The target is a bacterial HicB family protein.

Target sequence: MMKYKGYTGHVKYDDEAKIFHGEVLGIKDVATFQGTTVEEIEQAFKDSVDDYLAFCKERGEEPDRPFSGKFNLRIPPELHAKLSIAAQLQGESLNNYITKMLHKFVA

Starting minibinder sequence: GLNVRVEVKHRGDVLVVFVMVSKGDKGLRLQLLVKNEEQLRRTLNLLYSKGAFDEFTKEDFKEVFREAVEAFRRAAQ

In silico complex, binder last:
């Protein structure tokens, strides 16, 4: 994974278009870039991060910080209810219960 | 209602397309580095298929798509 100024870049090959598609990870905003060679995609990543930071500065907005531990999640209402009830039965906050569940499957 | 703002800046042979979308308390900001309209259209459709617009309707996405392509065309002239 590429790294630049604290941001991480992920690249995937688009077989139909015969190009690499890149995305900056760990931010709520979406920042994408593209390239056809390793050199081009690496430079496009750096440019994407620089443009993102400049855009935020221009508008007086804080750049989103990668991997803050905070994010928005949208789930079906019935799943939301099941998780809330399960957390309550365990005597835990919803956030703590979900964190434990995610650790079981991600680790 | 849906509010869409698009800005396009040149960076050499690449265009940087900034899309700011809001609807009530929902928002989405995109920064797309693309060389041409084909790449822009392809990237927007990819983002839609990956769920980037899940807080918005399909009609909302169509409006965003149209506004982004129109802004791109103006900047690419």
């Amino acid at each position: 994974m590429m790294k630049y100024k604290g941001y991480t870049g992920h690249v995937k090959y688009d077989d139909e278009a015969k190009i690499f598609h890149g995305e900056v990870l760990g931010i709520k905003d979406v920042a994408t870039f593209q390239g056809t060679t390793v050199e081009e995609i690496e430079q496009a990543f750096k440019d994407s991060v620089d443009d993102y930071l400049a855009f935020c500065k221009e508008r007086g907005e804080e750049p989103d910080r990668p991997f803050s531990g905070k994010f928005n999640l949208r789930i079906p209402p019935e799943l939301h209810a099941k998780l809330s009830i399960a957390a309550q039965l365990q005597g835990e906050s919803l956030n703590n219960y979900i964190t434990k569940m995610l650790h079981k499957f991600v680790a | 209602g849906l509010n869409v703002r698009v800005e396009v800046k040149h960076r050499g042979d690449v265009l940087v397309v900034f899309v700011m979308v809001s609807k009530g308390d929902k928002g989405l900001r995109l920064q797309l580095l693309v060389k041409n309209e084909e790449q822009l259209r392809r990237t927007l459709n990819l983002l839609y298929s990956k769920g980037a617009f899940d807080e918005f309707t399909k009609e909302d996405f169509k409006e965003v798509f149209r506004e982004a392509v129109e802004a791109f065309r103006r900047a690419a002239q």

The structures and binding outcomes below are all predictions, with no experimental measurements behind them.

## Mutant 1: histidine in strand 3

The first mutation was R to H at binder position 29. In the starting design, our initial reference, this arginine formed salt bridges with target D29 and E61 and paired its backbone with target V30. Incorporating histidine was predicted to reduce affinity.

The binder shifted to a different pose, where H29 hydrogen-bonded to target D29 and lay against A31, Y52 and F55. A shorter, mostly neutral side chain probably could not make up for the lost salt bridges.

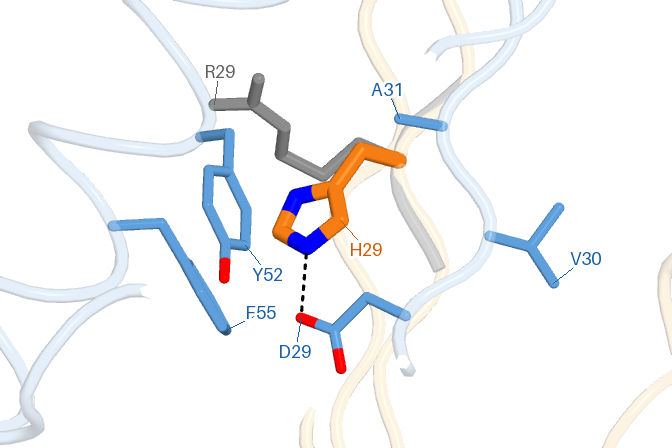
R to H at position 29, with the old binder overlaid on the new pose: old side chain gray, new one orange, and target D29, V30, A31, Y52 and F55 blue. Only one of the repeated predictions is pictured each time, with dashes for its possible hydrogen bonds; only those that persist from model to model count as bonds in the text.

## Mutant 2: tyrosine in strand 1

Binder R11 made salt bridges with target D47 and D51. After R to Y at position 11, modelled binding fell far below that of the reference.

The mutant could not be placed reliably on the target, so its contacts were unknown. The lost charge, the bulky ring or both may have been responsible.

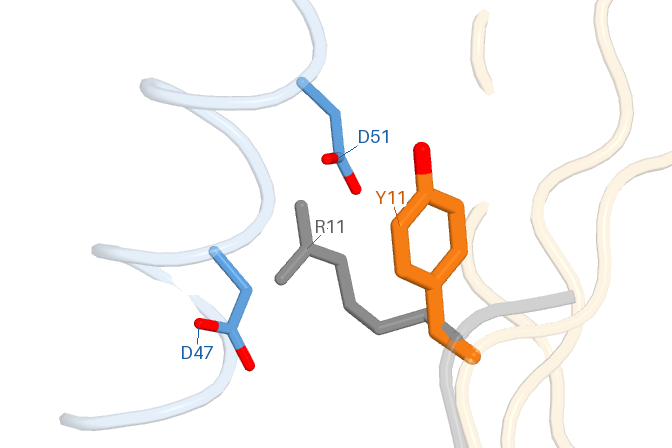
R to Y at position 11, with target D47 and D51.

## Mutant 3: an arginine on the helix

R to Y at position 42 replaced a binder arginine that paired with the charges of target D14 and E16 and rested on A17. With tyrosine, the predicted complex seemed more tightly bound, and this mutant became the reference.

Y42 hydrogen-bonded to target D14 and packed against D14, A17 and I19. Tyrosine likely suited this mixed patch by offering a ring to the nonpolar side chains and a hydroxyl to the acid.

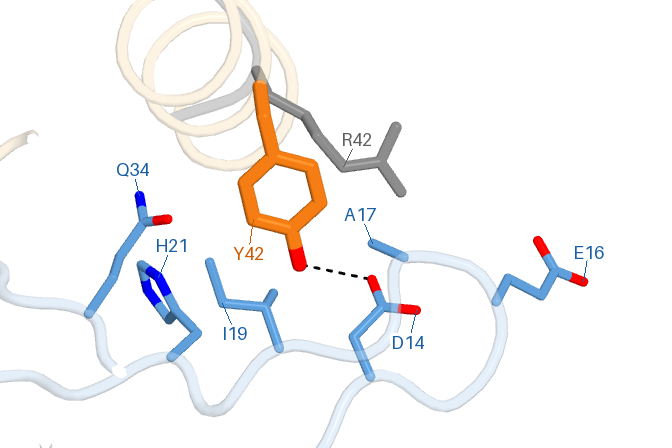
R to Y at position 42, with target D14, E16, A17 and I19.

## Mutant 4: a leucine on the helix

Next came L to Y at position 47, where the binder's leucine sat against target V30. The prediction marked this mutation as strongly affinity-reducing.

No trustworthy pose emerged. One possibility is that the long, rigid tyrosine did not fit between the binder's helix and the target's sheet.

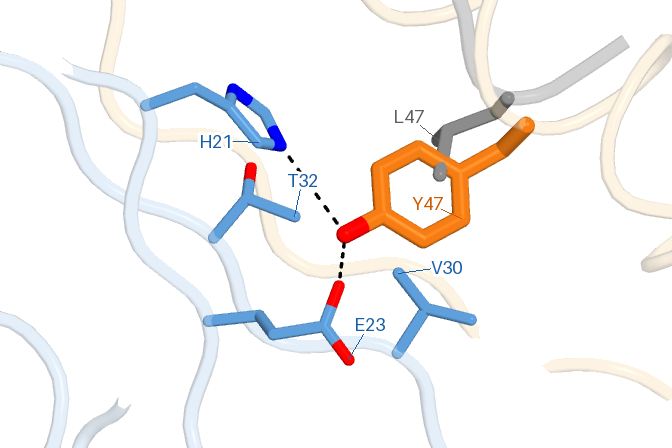
L to Y at position 47, with target H21, E23, V30 and T32.

## Mutant 5: tyrosine in strand 2

In the reference, binder M20 only grazed target F55 and R59. Incorporating M to Y at position 20 was predicted to leave affinity about the same, so methionine stayed.

Y20 made a hydrogen bond to target R59, and binder K9 gained contact with target F55. The new bond may have added little because exposed polar groups already bond well with water.

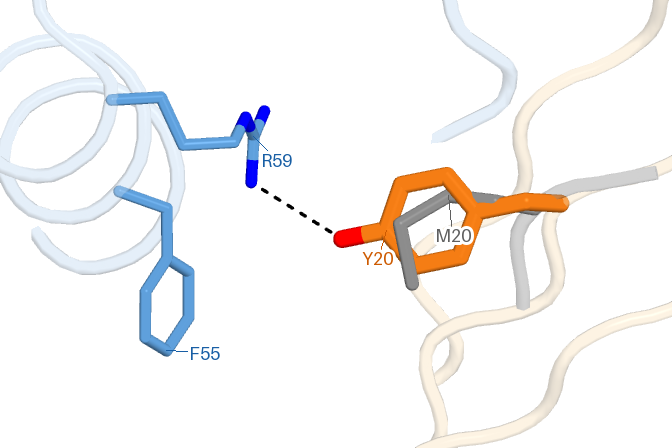
M to Y at position 20, with target F55 and R59.

## Mutant 6: leucine in strand 1

R to L at position 11 again replaced the arginine that bridged to target D47 and D51. Per the model, binding moved neither clearly up nor down, and the reference was unchanged.

L11 leaned on target D47, while binder V16 came into contact with target D51. The salt bridges therefore looked dispensable, suggesting that tyrosine's earlier trouble came from its size or shape more than from the missing charge.

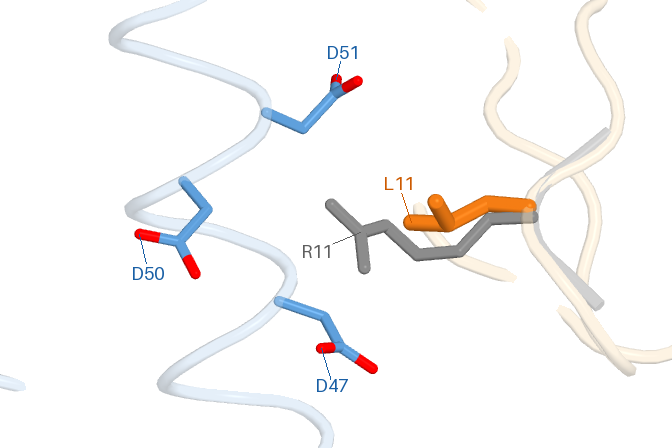
R to L at position 11, with target D47, D50 and D51.

## Mutant 7: serine on the helix

Binder L46 rested against target H21. With L to S at position 46, the computed complex seemed more loosely bound.

S46 had no lasting contact with the target. Binder Q39 also lost touch with target I19, although binder V16 picked up target D51. Serine was probably too small and polar to cover the histidine ring as leucine had.

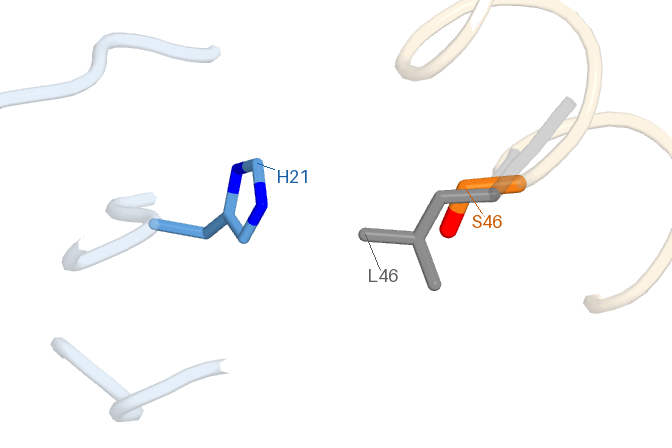
L to S at position 46, with target H21.

## Mutant 8: histidine in strand 1

E to H at position 7 changed a binder glutamate that just brushed target F55. The mutation was predicted to be roughly affinity-neutral and was not kept.

H7 found no consistent partner on the target. This position likely lay too far toward the rim of the interface for the swap to matter.

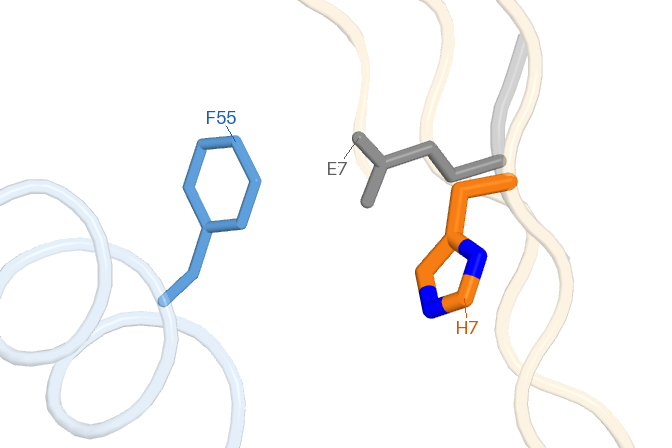
E to H at position 7, with target F55.

## Mutant 9: glutamine in strand 3

The binder's V34 made only glancing contact with the target's Q34. Incorporating V to Q at position 34 was predicted to reduce affinity sharply.

The model found no dependable pose, and valine's slight contact did not explain so large a loss. Valine favors strands and may have supported the binder's own fold.

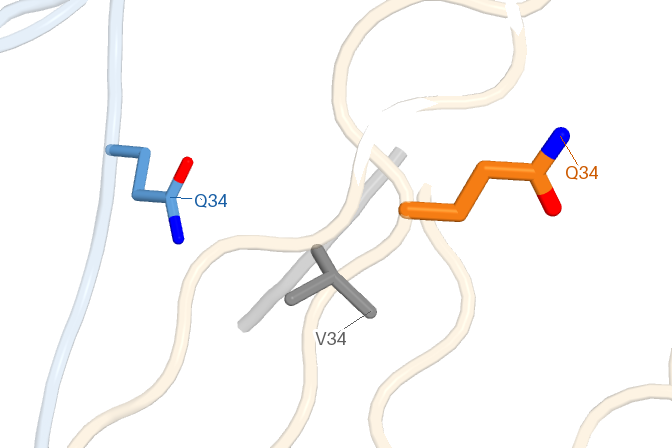
V to Q at binder position 34, with the mutant overlaid on the earlier design's pose beside target Q34.

## Mutant 10: lysine in strand 3

Binder L32 packed against target T32, between two binder residues whose backbones bonded to the target's strand. After L to K at position 32, predicted binding dropped far below the reference.

Again, the bound arrangement was uncertain. Lysine may have brought a charge into a sheltered spot where it would shed water without finding a partner.

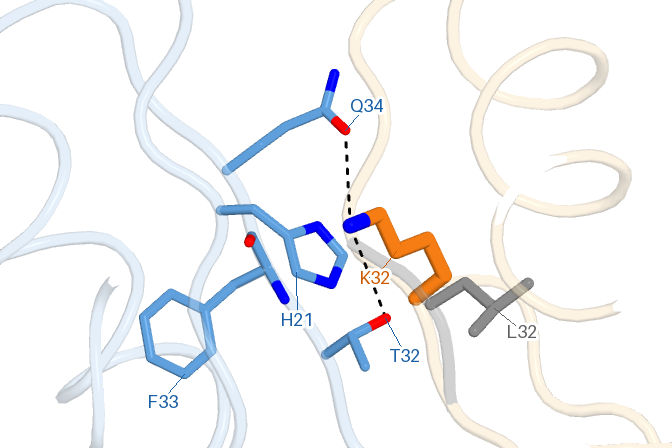
L to K at position 32, with target H21, T32, F33 and Q34.

## Mutant 11: tyrosine in strand 3

Binder L33 shared a backbone hydrogen bond with target T32 and touched F33, D47 and S48. With L to Y at position 33, the modelled complex seemed less tightly held.

Y33 kept a bond to target T32 and added one to D51, while binder G27 and R29 gained hydrogen bonds of their own. However, binder L32 lost its packing against target T32, and binder K35 its salt bridge with target E40. Making room for the ring apparently cost more than the new bonds returned.

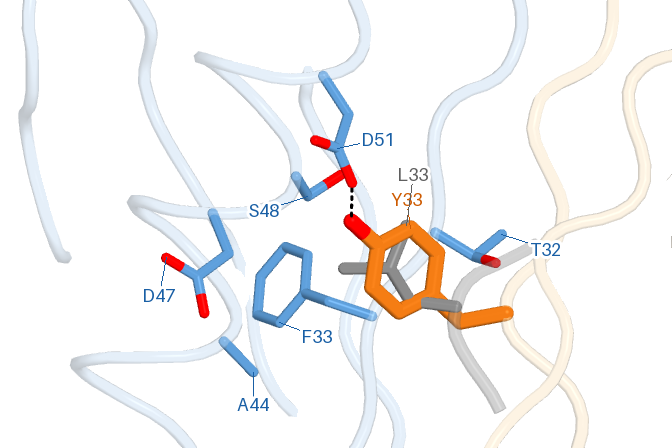
L to Y at position 33, with target T32, F33, D47, S48 and D51.

## Mutant 12: a threonine on the helix

T to Y at position 43 replaced a binder threonine that touched target T32 and hydrogen-bonded to Q34. The model classed this mutation as affinity-reducing.

Y43 lay against target H21 and Q34 without that hydrogen bond. Binder L32 came away from target T32, and binder Q39 from target I19 and Q34. The larger side chain probably wedged its neighbors off the surface.

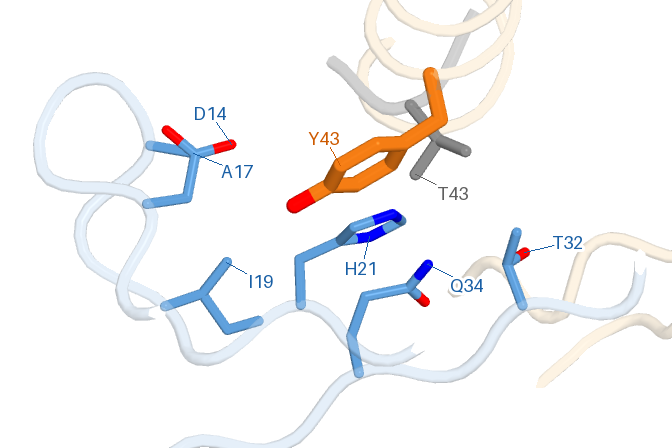
T to Y at position 43, with target I19, H21, T32 and Q34.

## Mutant 13: isoleucine in strand 3

Binder Q31 paired its backbone with target V30 and T32, contacted A31, D51 and Y52, and hydrogen-bonded to S48 and the backbone of Y52. Incorporating Q to I at position 31 was predicted to boost affinity greatly. The mutation joined Y42 in the new reference.

I31 preserved the backbone pairing and packed against target A31 and F55. Binder V16 gained contact with target D51, and binder R29 with target F55. Isoleucine likely matched this partly aromatic site while steadying the strand, whereas glutamine's hydrogen bonds may not have repaid the cost of burying a polar group.

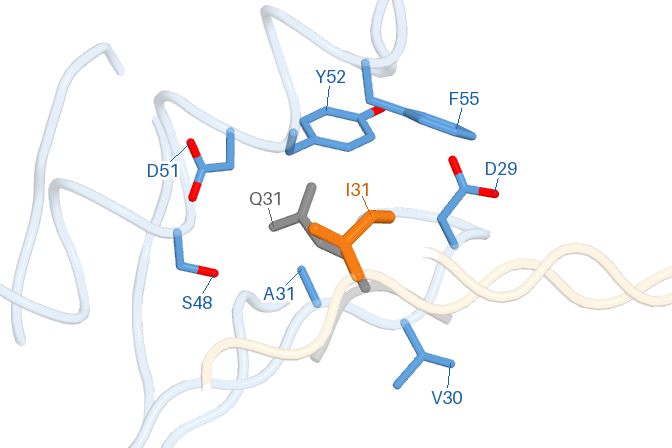
Q to I at position 31, with target V30, A31, S48, D51, Y52 and F55.

## Mutant 14: proline in strand 3

Binder L33 still bonded to the backbone of target T32 and now touched F33, D47, S48 and D51. Per the model, binding moved upward after L to P at position 33, and this mutant became the reference.

P33 simply rested on target T32. The backbone bond was gone, consistent with proline having no amide hydrogen. Binder I31 gained contact with target Y52, while binder Q39 lost target I19. Proline's own contacts did not explain the gain, but it may have stiffened the backbone or let I31 settle more snugly.

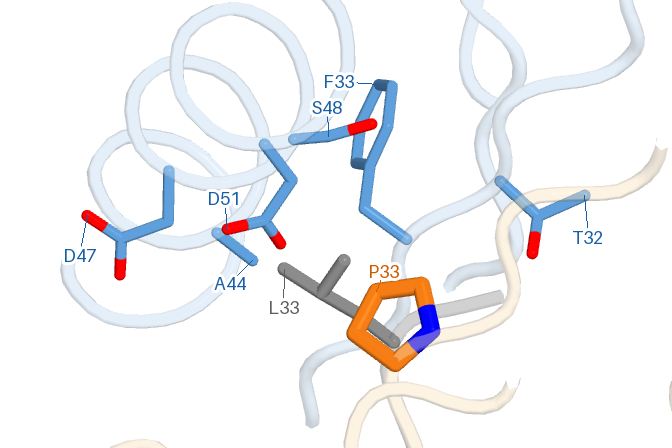
L to P at position 33, with target T32, F33, D47, S48 and D51.

## Mutant 15: glutamate in strand 1

Binder R5 sat near target R59, placing two positive charges close together. With R to E at position 5, the predicted complex seemed about as tightly bound, so arginine remained.

E5 made no stable target contact, and binder E7 ended up near the like-charged target E58. One repulsion may have replaced another, or water may have screened both.

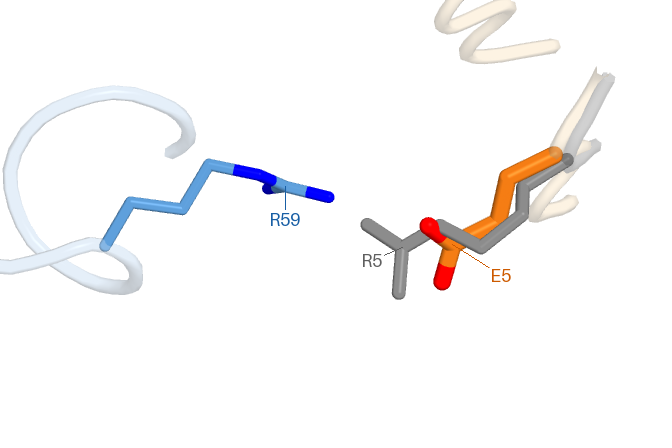
R to E at position 5, with target R59.

## Mutant 16: glutamate on the helix

L to E at position 47 replaced a binder leucine that lay against target V30 and T32. The computed outcome was about affinity-neutral, and the mutation was not carried forward.

E47 kept both contacts and hydrogen-bonded to target H21, but it approached the negative charge of target E23. These effects plausibly cancelled. Given the earlier tyrosine result, the position seemed more sensitive to bulk than to polarity.

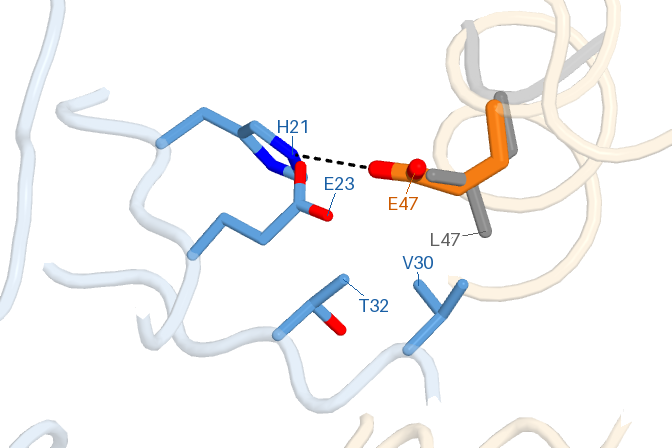
L to E at position 47, with target H21, E23, V30 and T32.

## What the predictions favored

The best design of the series combined R to Y at position 42, Q to I at position 31 and L to P at position 33. Its predicted binding was far better than the starting design's, and its interface was modelled with confidence.

Final sequence: GLNVRVEVKHRGDVLVVFVMVSKGDKGLRLILPVKNEEQLRYTLNLLYSKGAFDEFTKEDFKEVFREAVEAFRRAAQ

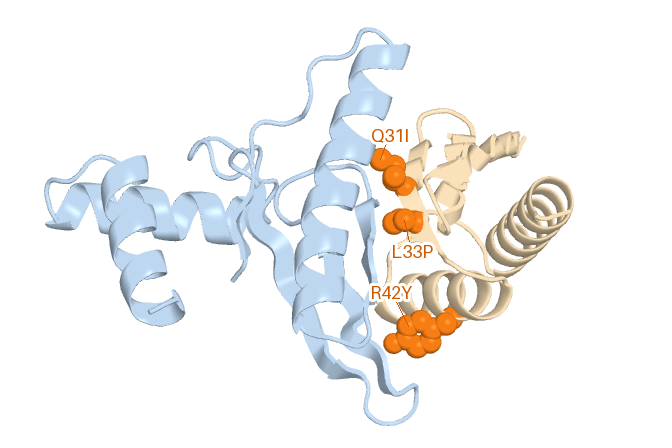
The whole final complex, with the target pale blue, the binder pale orange and the side chains that differ from the start as orange spheres.

The predictions favored a binder whose third strand paired with the backbone of target V30 and T32. Along that strand, they preferred a branched nonpolar residue at position 31, facing target A31, Y52 and F55, followed by leucine at 32, proline at 33 and valine at 34. Arginine at 29 supplied a long, positive side chain for target D29 and E61.

On the binder's helix, they favored tyrosine at 42 for target D14, A17 and I19, a small hydrogen-bonding residue at 43 for target Q34, and leucine at 46 to cover target H21. Binder position 47 accepted leucine or glutamate, and position 11 on the first strand accepted arginine or leucine. The swaps tried at 5, 7 and 20 mattered little.

By these predictions, the binder choices to avoid were a bulky tyrosine at 11, 33, 43 or 47, histidine at 29, and charged or polar replacements for the nonpolar residues at 32, 34 and 46.